The target is a dinitrogenase iron-molybdenum cofactor biosynthesis domain-containing protein from Methanomassiliicoccales.

Target sequence (residues cited without a prefix): MRIAVSTENGLVFRHFGTSPEFTIFDFDGSGSSEVSTVERTCRPGHNPAIDLLSPLSIDALIGGEVCLAGISRLEKMGVTVYSGHGGEDAAEIAGKVFRGEVESDADKKSRSDISMVAVPRKGNRGGPRQ

Starting antibody Fv (heavy chain H: and light chain L:, each numbered sequentially): VH: QVQLVQSGAEVKKPGSSVKVSCKASGYTFTSHLIHWVRQAPGQGLEWMGWIVPNRGRTQYNEKFKGRVTITADKSTSTAYMELSSLRSEDTAVYYCARQGGALGYWGQGTTVTVSS VL: DIQMTQSPSSLSASVGDRVTITCKASQNIDKYLAWYQQKPGKAPKSLISSASTLQSGVPSRFSGSGSGTDFTLTISSLQPEDFATYFCQQRGSPPDTFGQGTKVEIK

In silico complex, binder last:
């Protein structure tokens, strides 16, 4: 399972669209992974970040804040998104995701859909600055 | 409720193939790995492999030497395990299970009997 | 492959007894060990993950301990529903491997 984490200094970076690097964990067991780093060489924004990651064929992304448009694009590409982990230890959270101990953004949405009422149209919210 | 419902029992001849299905419900199918585990009569559990259902990435136990193929169909929330070139020692109950901290949710099992 | 050796392979016990089952890994697996209960004709049920984490809905009489190579499952006061076979599983390094099982029977 290939997991990309938005990182700085071994911690999950708070903003996906401006992450200075991505750490790639290739898990084959809960205690075994190969680790590599991809330096961010593209302009800011979720689309350049996703374009940078696309050739790696990642299975999952762990990040801090990830805008809704970024989440939607990643999910359409077959990437499971785990947002809201800013400041966590990257290796620790990646291992937990591999083991299935962390709820994905899609899981959280499914669990809460029955409580959602009249969600505002996306265009009303001012999209992320990219 | 998380549920994994497997296809029914099968009787097979040596040299043939079997394809067992595992239909998932009650959770986001694409967010969790599915494992396949078998148990021969009166014996312990043997891990066969896992799949990432979203992208189809797999890992297999090399014991099966390319005889096992694990697939997933996102549109039906169903995982499949196909075992080819069947032998009498492949007679077992085959389970699918969802990954968690342990394998927390299991299918009911599918009995595959390989006999001449 | 990492071998998982359980002890004992079987035991007889009475309701109310304290039961201890051990599992030894042939290599260091850190804490990446799970425990399962299996009754005849049924799928395994998870009890413990990561050596000591009790799974949801599992009675508090079950506990797990250990790290590295030596692990223990304890049932503090055996109940009638606890007569089953128990397996450990290492999840640290592929292929995942199971212990041979420990059958807990009525004395």
């Amino acid at each position: 399972m290939r997991i990309a984490v938005s990182t700085e200094n071994g911690l999950v970076f708070r903003h996906f669209g401006t992450s200075p690097e991505f750490t790639i964990f290739d898990f084959d067991g809960s205690g075994s992974s190969e680790v590599s780093t991809v330096e961010r060489t593209c302009r800011p924004g979720h689309n350049p970040a996703i374009d940078l990651l696309s050739p790696l064929s990642i299975d999952a992304l762990i990040g801090g804040e990830v805008c809704l448009a970024g989440i939607s694009r990643l999910e359409k590409m077959g990437v499971t998104v785990y947002s809201g982990h800013g400041g966590e230890d990257a290796a620790e959270i990646a291992g937990k995701v591999f083991r299935g101990e962390v709820e994905s953004d899609a899981d959280k949405k499914s669990r809460s859909d029955i409580s959602m009422v009249a969600v505002p149209r996306k265009g009303n919210r001012g999209g992320p600055r990219q | 409720q998380v549920q994994l419902v497997q296809s029914g029992a099968e009787v097979k001849k040596p040299g043939s193939s079997v394809k067992v299905s595992c239909k998932a419900s009650g959770y986001t199918f694409t967010s969790h790995l599915i494992h396949w585990v078998r148990q021969a009569p009166g014996q312990g559990l043997e891990w066969m492999g896992w799949i990432v259902p979203n992208r189809g990435r797999t890992q297999y136990n090399e014991k099966f030497k390319g005889r096992v193929t694990i697939t997933a169909d996102k549109s039906t929330s169903t995982a499949y395990m196909e075992l080819s070139s069947l032998r009498s020692e492949d007679t077992a109950v085959y389970y699918c299970a969802r990954q968690g901290g342990a394998l927390g949710y299991w299918g009911q099992g599918t009995t595959v009997t390989v006999s001449s | 492959d990492i071998q998982m050796t359980q002890s004992p392979s079987s035991l007889s016990a009475s309701v109310g007894d304290r039961v201890t089952i051990t599992c030894k890994a042939s290599q260091n697996i850190d804490k990446y060990l799970a425990w399962y209960q299996q009754k005849p004709g049924k799928a395994p049920k998870s009890l413990i993950s990561s050596a000591s984490t009790l799974q949801s809905g599992v009675p508090s009489r079950f506990s797990g301990s250990g790290s590295g190579t030596d692990f223990t499952l304890t049932i503090s006061s055996l109940q009638p529903e606890d007569f089953a076979t128990y397996f450990c599983q290492q999840r640290g390094s592929p292929p995942d491997t199971f212990g041979q099982g420990t059958k807990v029977e009525i004395k």

All structures and binding effects below are computed, and none is measured.

## Candidate 1

H:Gly100Asn, in CDR-H3, is predicted to be advantageous and enters the working design. Both residues only graze target Arg99 and Gly100, although H:Leu33 gains packing against Phe98. Direct contacts explain little here; replacing a flexible glycine may steady the loop.

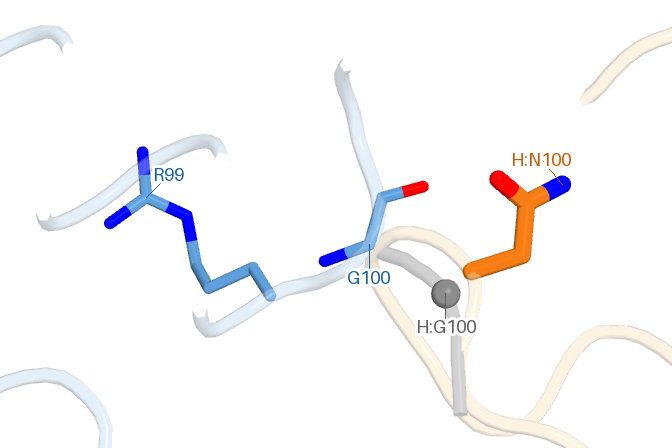
H:Gly100Asn beside target Arg99 and Gly100, with the old side chain in gray, the new in orange and target residues in blue. The close-ups each come from a single predicted structure, whose polar contacts are dashed; a bond that most other predictions lack is treated as absent in the text.

## Candidate 2

Computed binding drops sharply with H:Gly101Leu, also in CDR-H3, so glycine stays. Leucine keeps the backbone hydrogen bond to Arg99 and adds packing against Glu101, leaving the loss unexplained by contacts. The loop may need a conformation here that glycine adopts more easily.

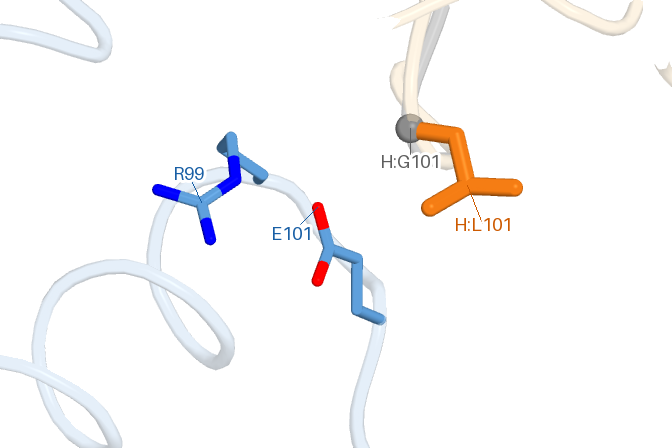
H:Gly101Leu with target Arg99 and Glu101.

## Candidate 3

L:Tyr32Ser, in CDR-L1, is predicted to be very damaging and is discarded. The tyrosine ring lies against Ser30, Gly31 and Arg99, whereas serine scarcely reaches the first two. L:Gly92 also loses its backbone hydrogen bond to target Ser32. A small side chain probably leaves this target loop poorly covered.

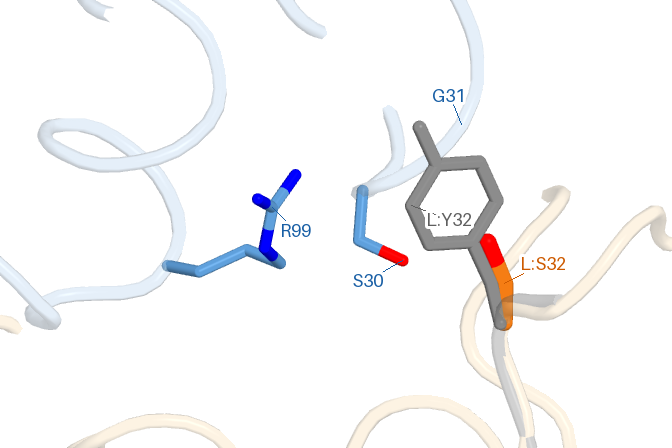
L:Tyr32Ser with target Ser30, Gly31 and Arg99.

## Candidate 4

The CDR-H2 pair H:Arg57Asn/H:Gln59His is expected to hurt substantially and is not kept. H:Arg57 forms a salt bridge with Asp59 and a hydrogen bond to the Ser57 backbone; neutral asparagine offers only a hydrogen bond to Asp59. H:Arg55 takes over the salt bridge but loses its bonds to the Ile58 and Met77 backbones. H:Gln59 and its replacement both merely brush Asp28. The disrupted arginine network is a plausible cause, though the two changes are not separated.

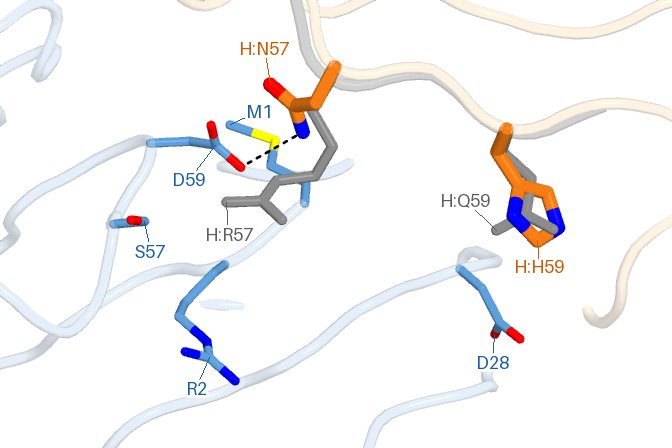
H:Arg57Asn/H:Gln59His with target Met1, Arg2, Asp28, Ser57 and Asp59.

## Candidate 5

H:Val52Tyr/H:Asn100Gly is predicted to destabilize the complex strongly, and the working design stands. In CDR-H2, tyrosine preserves valine's packing against Met1 and Asp59 and adds hydrogen bonds to Thr80 and the Asp59 backbone. These contacts do not explain the decline. Restoring glycine undoes the earlier favorable change, and the bulky tyrosine may carry a further cost.

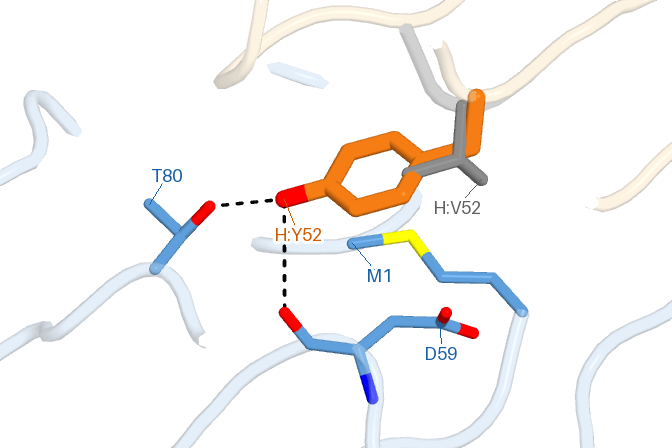
H:Val52Tyr with target Met1, Asp59 and Thr80.

## Candidate 6

H:Asn100Arg is predicted to be tolerated, with no clear gain, so asparagine remains. Arginine likewise makes only glancing contact with target Arg99 and Gly100. Added packing elsewhere, against Asp107, Ile58 and Asp28, brings no evident benefit.

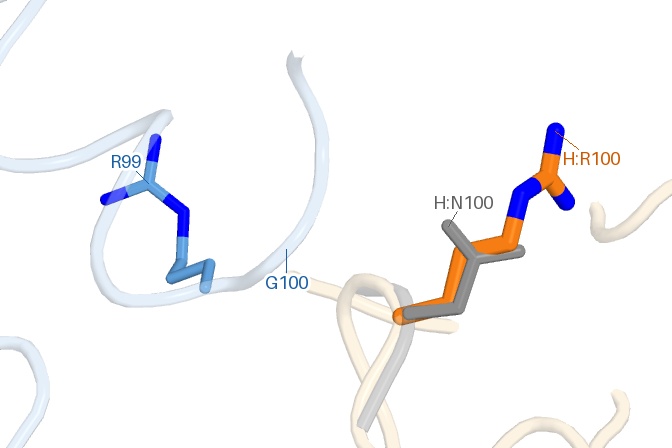
H:Asn100Arg with target Arg99 and Gly100.

## Candidate 7

With H:Gln99Arg/L:Ser50Asp, computed binding goes down steeply, and neither change is retained. In CDR-H3, the new arginine still rests against target Arg99, bringing like charges together, but lacks glutamine's hydrogen bond to the Phe98 backbone. The aspartate in CDR-L2 gains a salt bridge to target Arg99 yet sits near negatively charged Glu101. L:Tyr32 also loses its packing. Any of these costs could outweigh the new salt bridge.

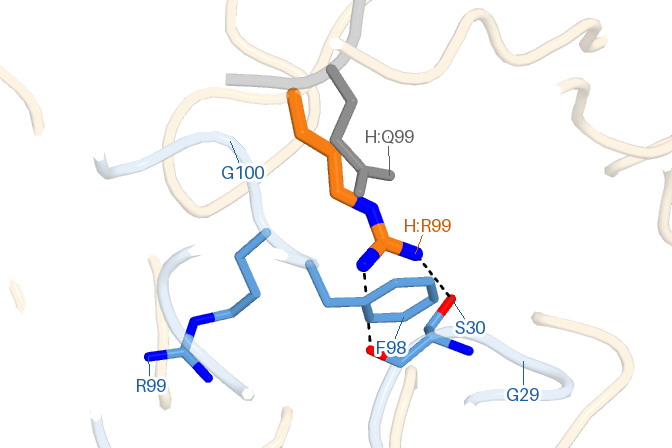
H:Gln99Arg with target Gly29, Ser30, Phe98, Arg99 and Gly100.

## Candidate 8

H:Arg57Trp is expected to hurt badly and is dropped. The model cannot place this candidate reliably, so its contacts are unknown. Tryptophan cannot form arginine's salt bridge to Asp59, which suggests that bulk is no substitute for charge here.

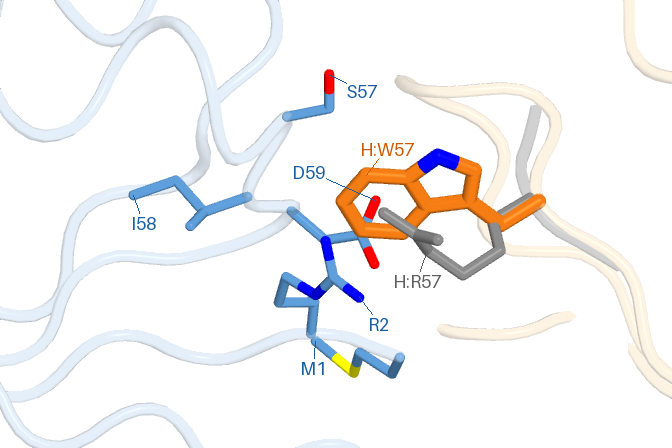
H:Arg57Trp laid onto the earlier design's pose, with target Met1, Arg2, Ser57, Ile58 and Asp59.

## Candidate 9

Computed binding is essentially unchanged by H:Asn54Ser in CDR-H2, and the working design keeps asparagine. Serine preserves the hydrogen bond to the Gly78 backbone, while packing against that residue passes to H:Arg55. A smaller hydrogen-bond donor appears sufficient.

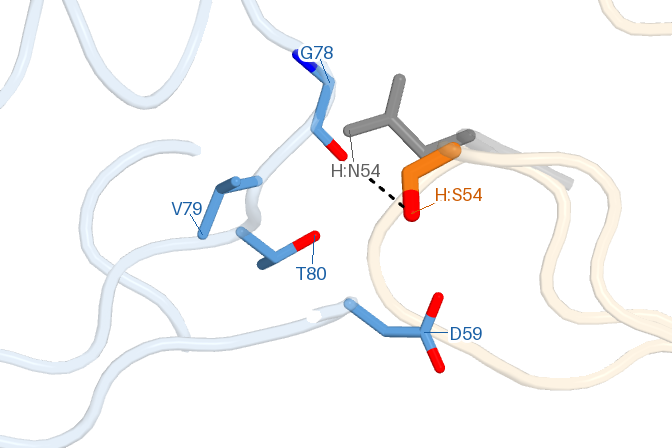
H:Asn54Ser with target Asp59, Gly78, Val79 and Thr80.

## Candidate 10

L:Tyr32His/L:Gly92Ser is predicted to stabilize the complex, and both changes join the working design. Histidine keeps a ring against Ser30 and Gly31, though it no longer packs against Arg99. In CDR-L3, L:Ser92 retains the backbone hydrogen bonds to Gly31 and Ser32 and adds one to Ser30. Closer backbone pairing may account for the gain, but neither change can be credited alone.

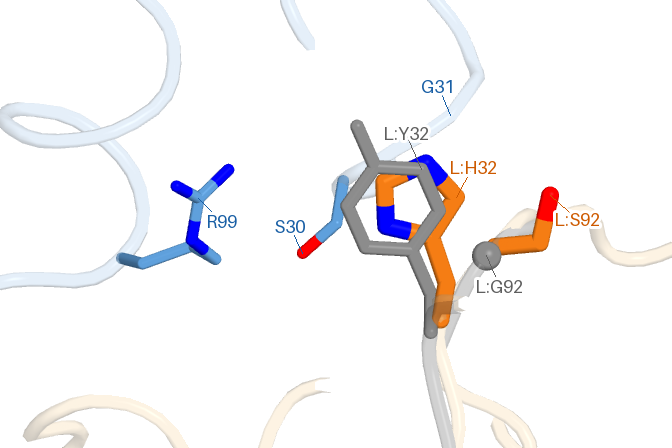
L:Tyr32His/L:Gly92Ser with target Ser30, Gly31 and Arg99.

## Candidate 11

H:Arg55Asn, in CDR-H2, is predicted to be severely damaging, so arginine stays. Its long side chain lies along Ser57 and Asp59 and donates hydrogen bonds to the Ile58 and Met77 backbones. Asparagine bonds only to Asp59 and is probably too short to span this patch. Contacts with target Asp28, Ser32 and Gly100 are also lost elsewhere.

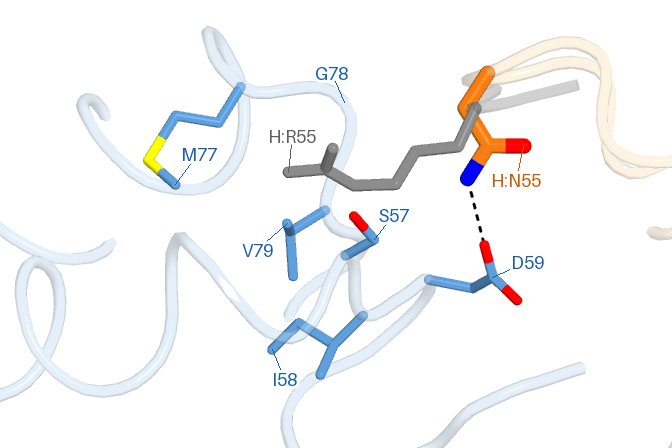
H:Arg55Asn with target Ser57, Ile58, Asp59, Met77, Gly78 and Val79.

## Candidate 12

H:Asn100Ser is expected neither to help nor to hurt appreciably and is not adopted. Serine, like asparagine, only skims target Arg99 and Gly100. The similar results for asparagine, arginine and serine fit the idea that having a side chain here matters more than its identity.

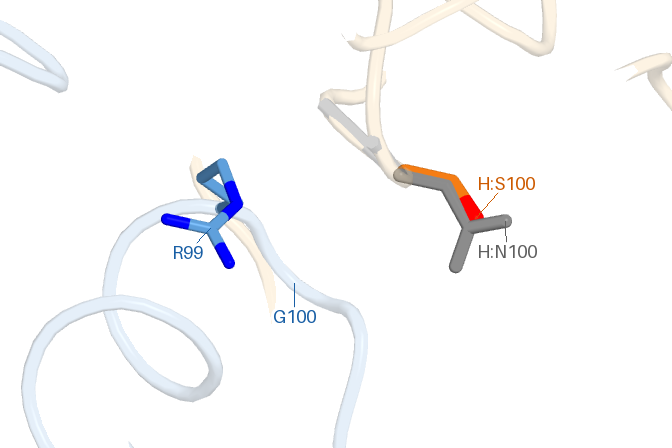
H:Asn100Ser with target Arg99 and Gly100.

## Candidate 13

H:Arg57Ala/L:Ser93Asn is predicted to destabilize the complex greatly and is set aside. Alanine makes no lasting target contact, forfeiting the Asp59 salt bridge and the Ser57 hydrogen bond. H:Thr30 also loses its bond to Thr80. The CDR-L3 position stays at the fringe of the interface with either residue, so arginine removal is the likelier cause, although it is not isolated here.

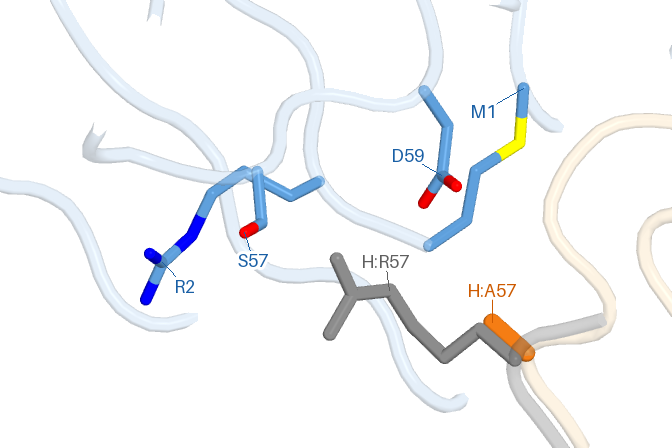
H:Arg57Ala with target Met1, Arg2, Ser57 and Asp59.

## Candidate 14

Computed binding goes down with L:Arg91Ser in CDR-L3, and arginine is retained. Both residues make the same backbone hydrogen bond to Ser30, so the contacts offer no explanation. The arginine side chain may help shape the loop.

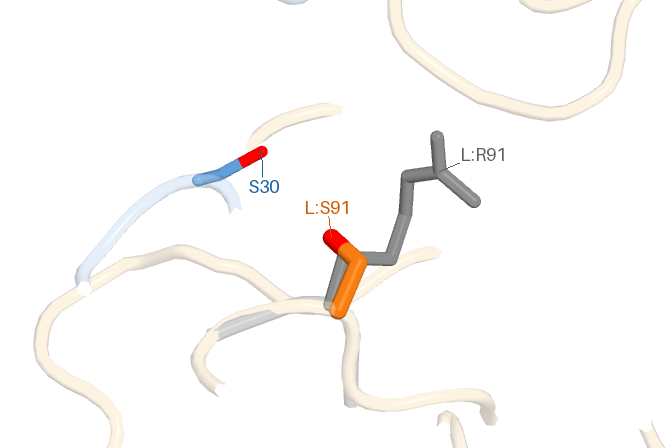
L:Arg91Ser with target Ser30.

## Candidate 15

H:Arg57Asp is predicted to be highly damaging and is rejected. No dependable binding geometry emerges. In the working design's arrangement, aspartate would replace attraction to Asp59 with repulsion, which presumably outweighs any relief of the like-charge approach between H:Arg57 and Arg2.

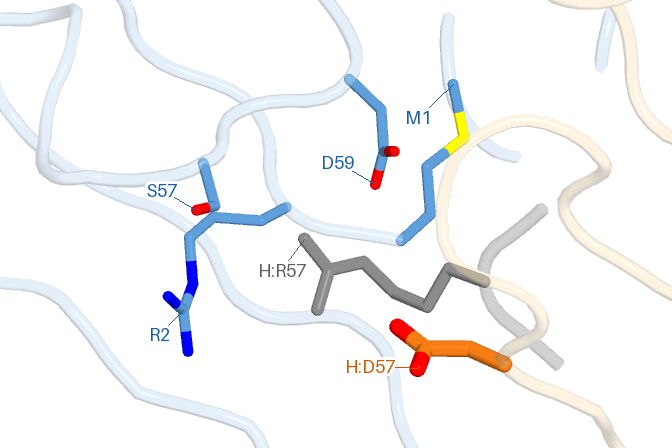
H:Arg57Asp with target Met1, Arg2, Ser57 and Asp59.

## Final design

The best design overall is candidate 10, carrying H:Gly100Asn/L:Tyr32His/L:Gly92Ser. Its predicted binding is far better than that of the starting Fv, and its interface is modelled with confidence.

Final sequence: VH: QVQLVQSGAEVKKPGSSVKVSCKASGYTFTSHLIHWVRQAPGQGLEWMGWIVPNRGRTQYNEKFKGRVTITADKSTSTAYMELSSLRSEDTAVYYCARQNGALGYWGQGTTVTVSS VL: DIQMTQSPSSLSASVGDRVTITCKASQNIDKHLAWYQQKPGKAPKSLISSASTLQSGVPSRFSGSGSGTDFTLTISSLQPEDFATYFCQQRSSPPDTFGQGTKVEIK

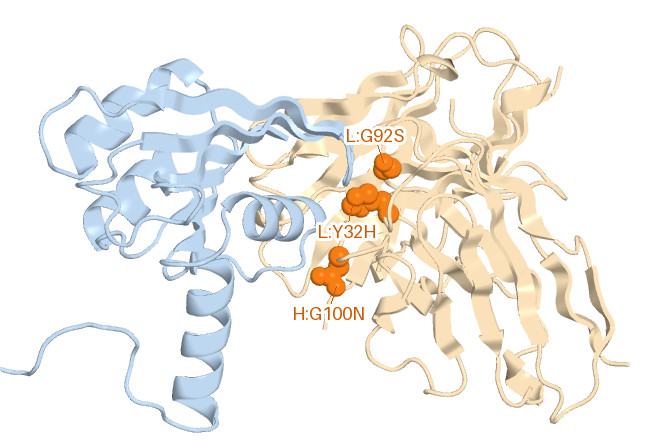
The final complex, with the target in pale blue, the binder in pale orange and side chains that differ from the start as orange spheres.

## What the predictions favor

Around target Asp59, the predictions favor two long, positively charged side chains: H:Arg57 for the salt bridge and H:Arg55 for hydrogen bonds to nearby backbone. Every candidate replacing either fares much worse. Beside them, H:Asn54 can give way to another small donor, while H:Leu33, H:Trp50 and H:Val52 supply hydrophobic packing around Met1.

At the target's Ser30 to Ser32 loop, the preferred arrangement combines the ring of L:His32 with backbone pairing from L:Arg91 and L:Ser92. Near target Phe98 and Arg99, it keeps the hydrogen bonds of H:Gln99 and H:Gly101, with a residue other than glycine between them.

The predictions argue against shrinking L:Tyr32 or L:Arg91 to serine and against replacing H:Gly101 with leucine. They also disfavor H:Val52Tyr and H:Gln99Arg, though each appears only alongside another change. Added contacts alone are a poor guide, since several candidates gain them while computed binding falls.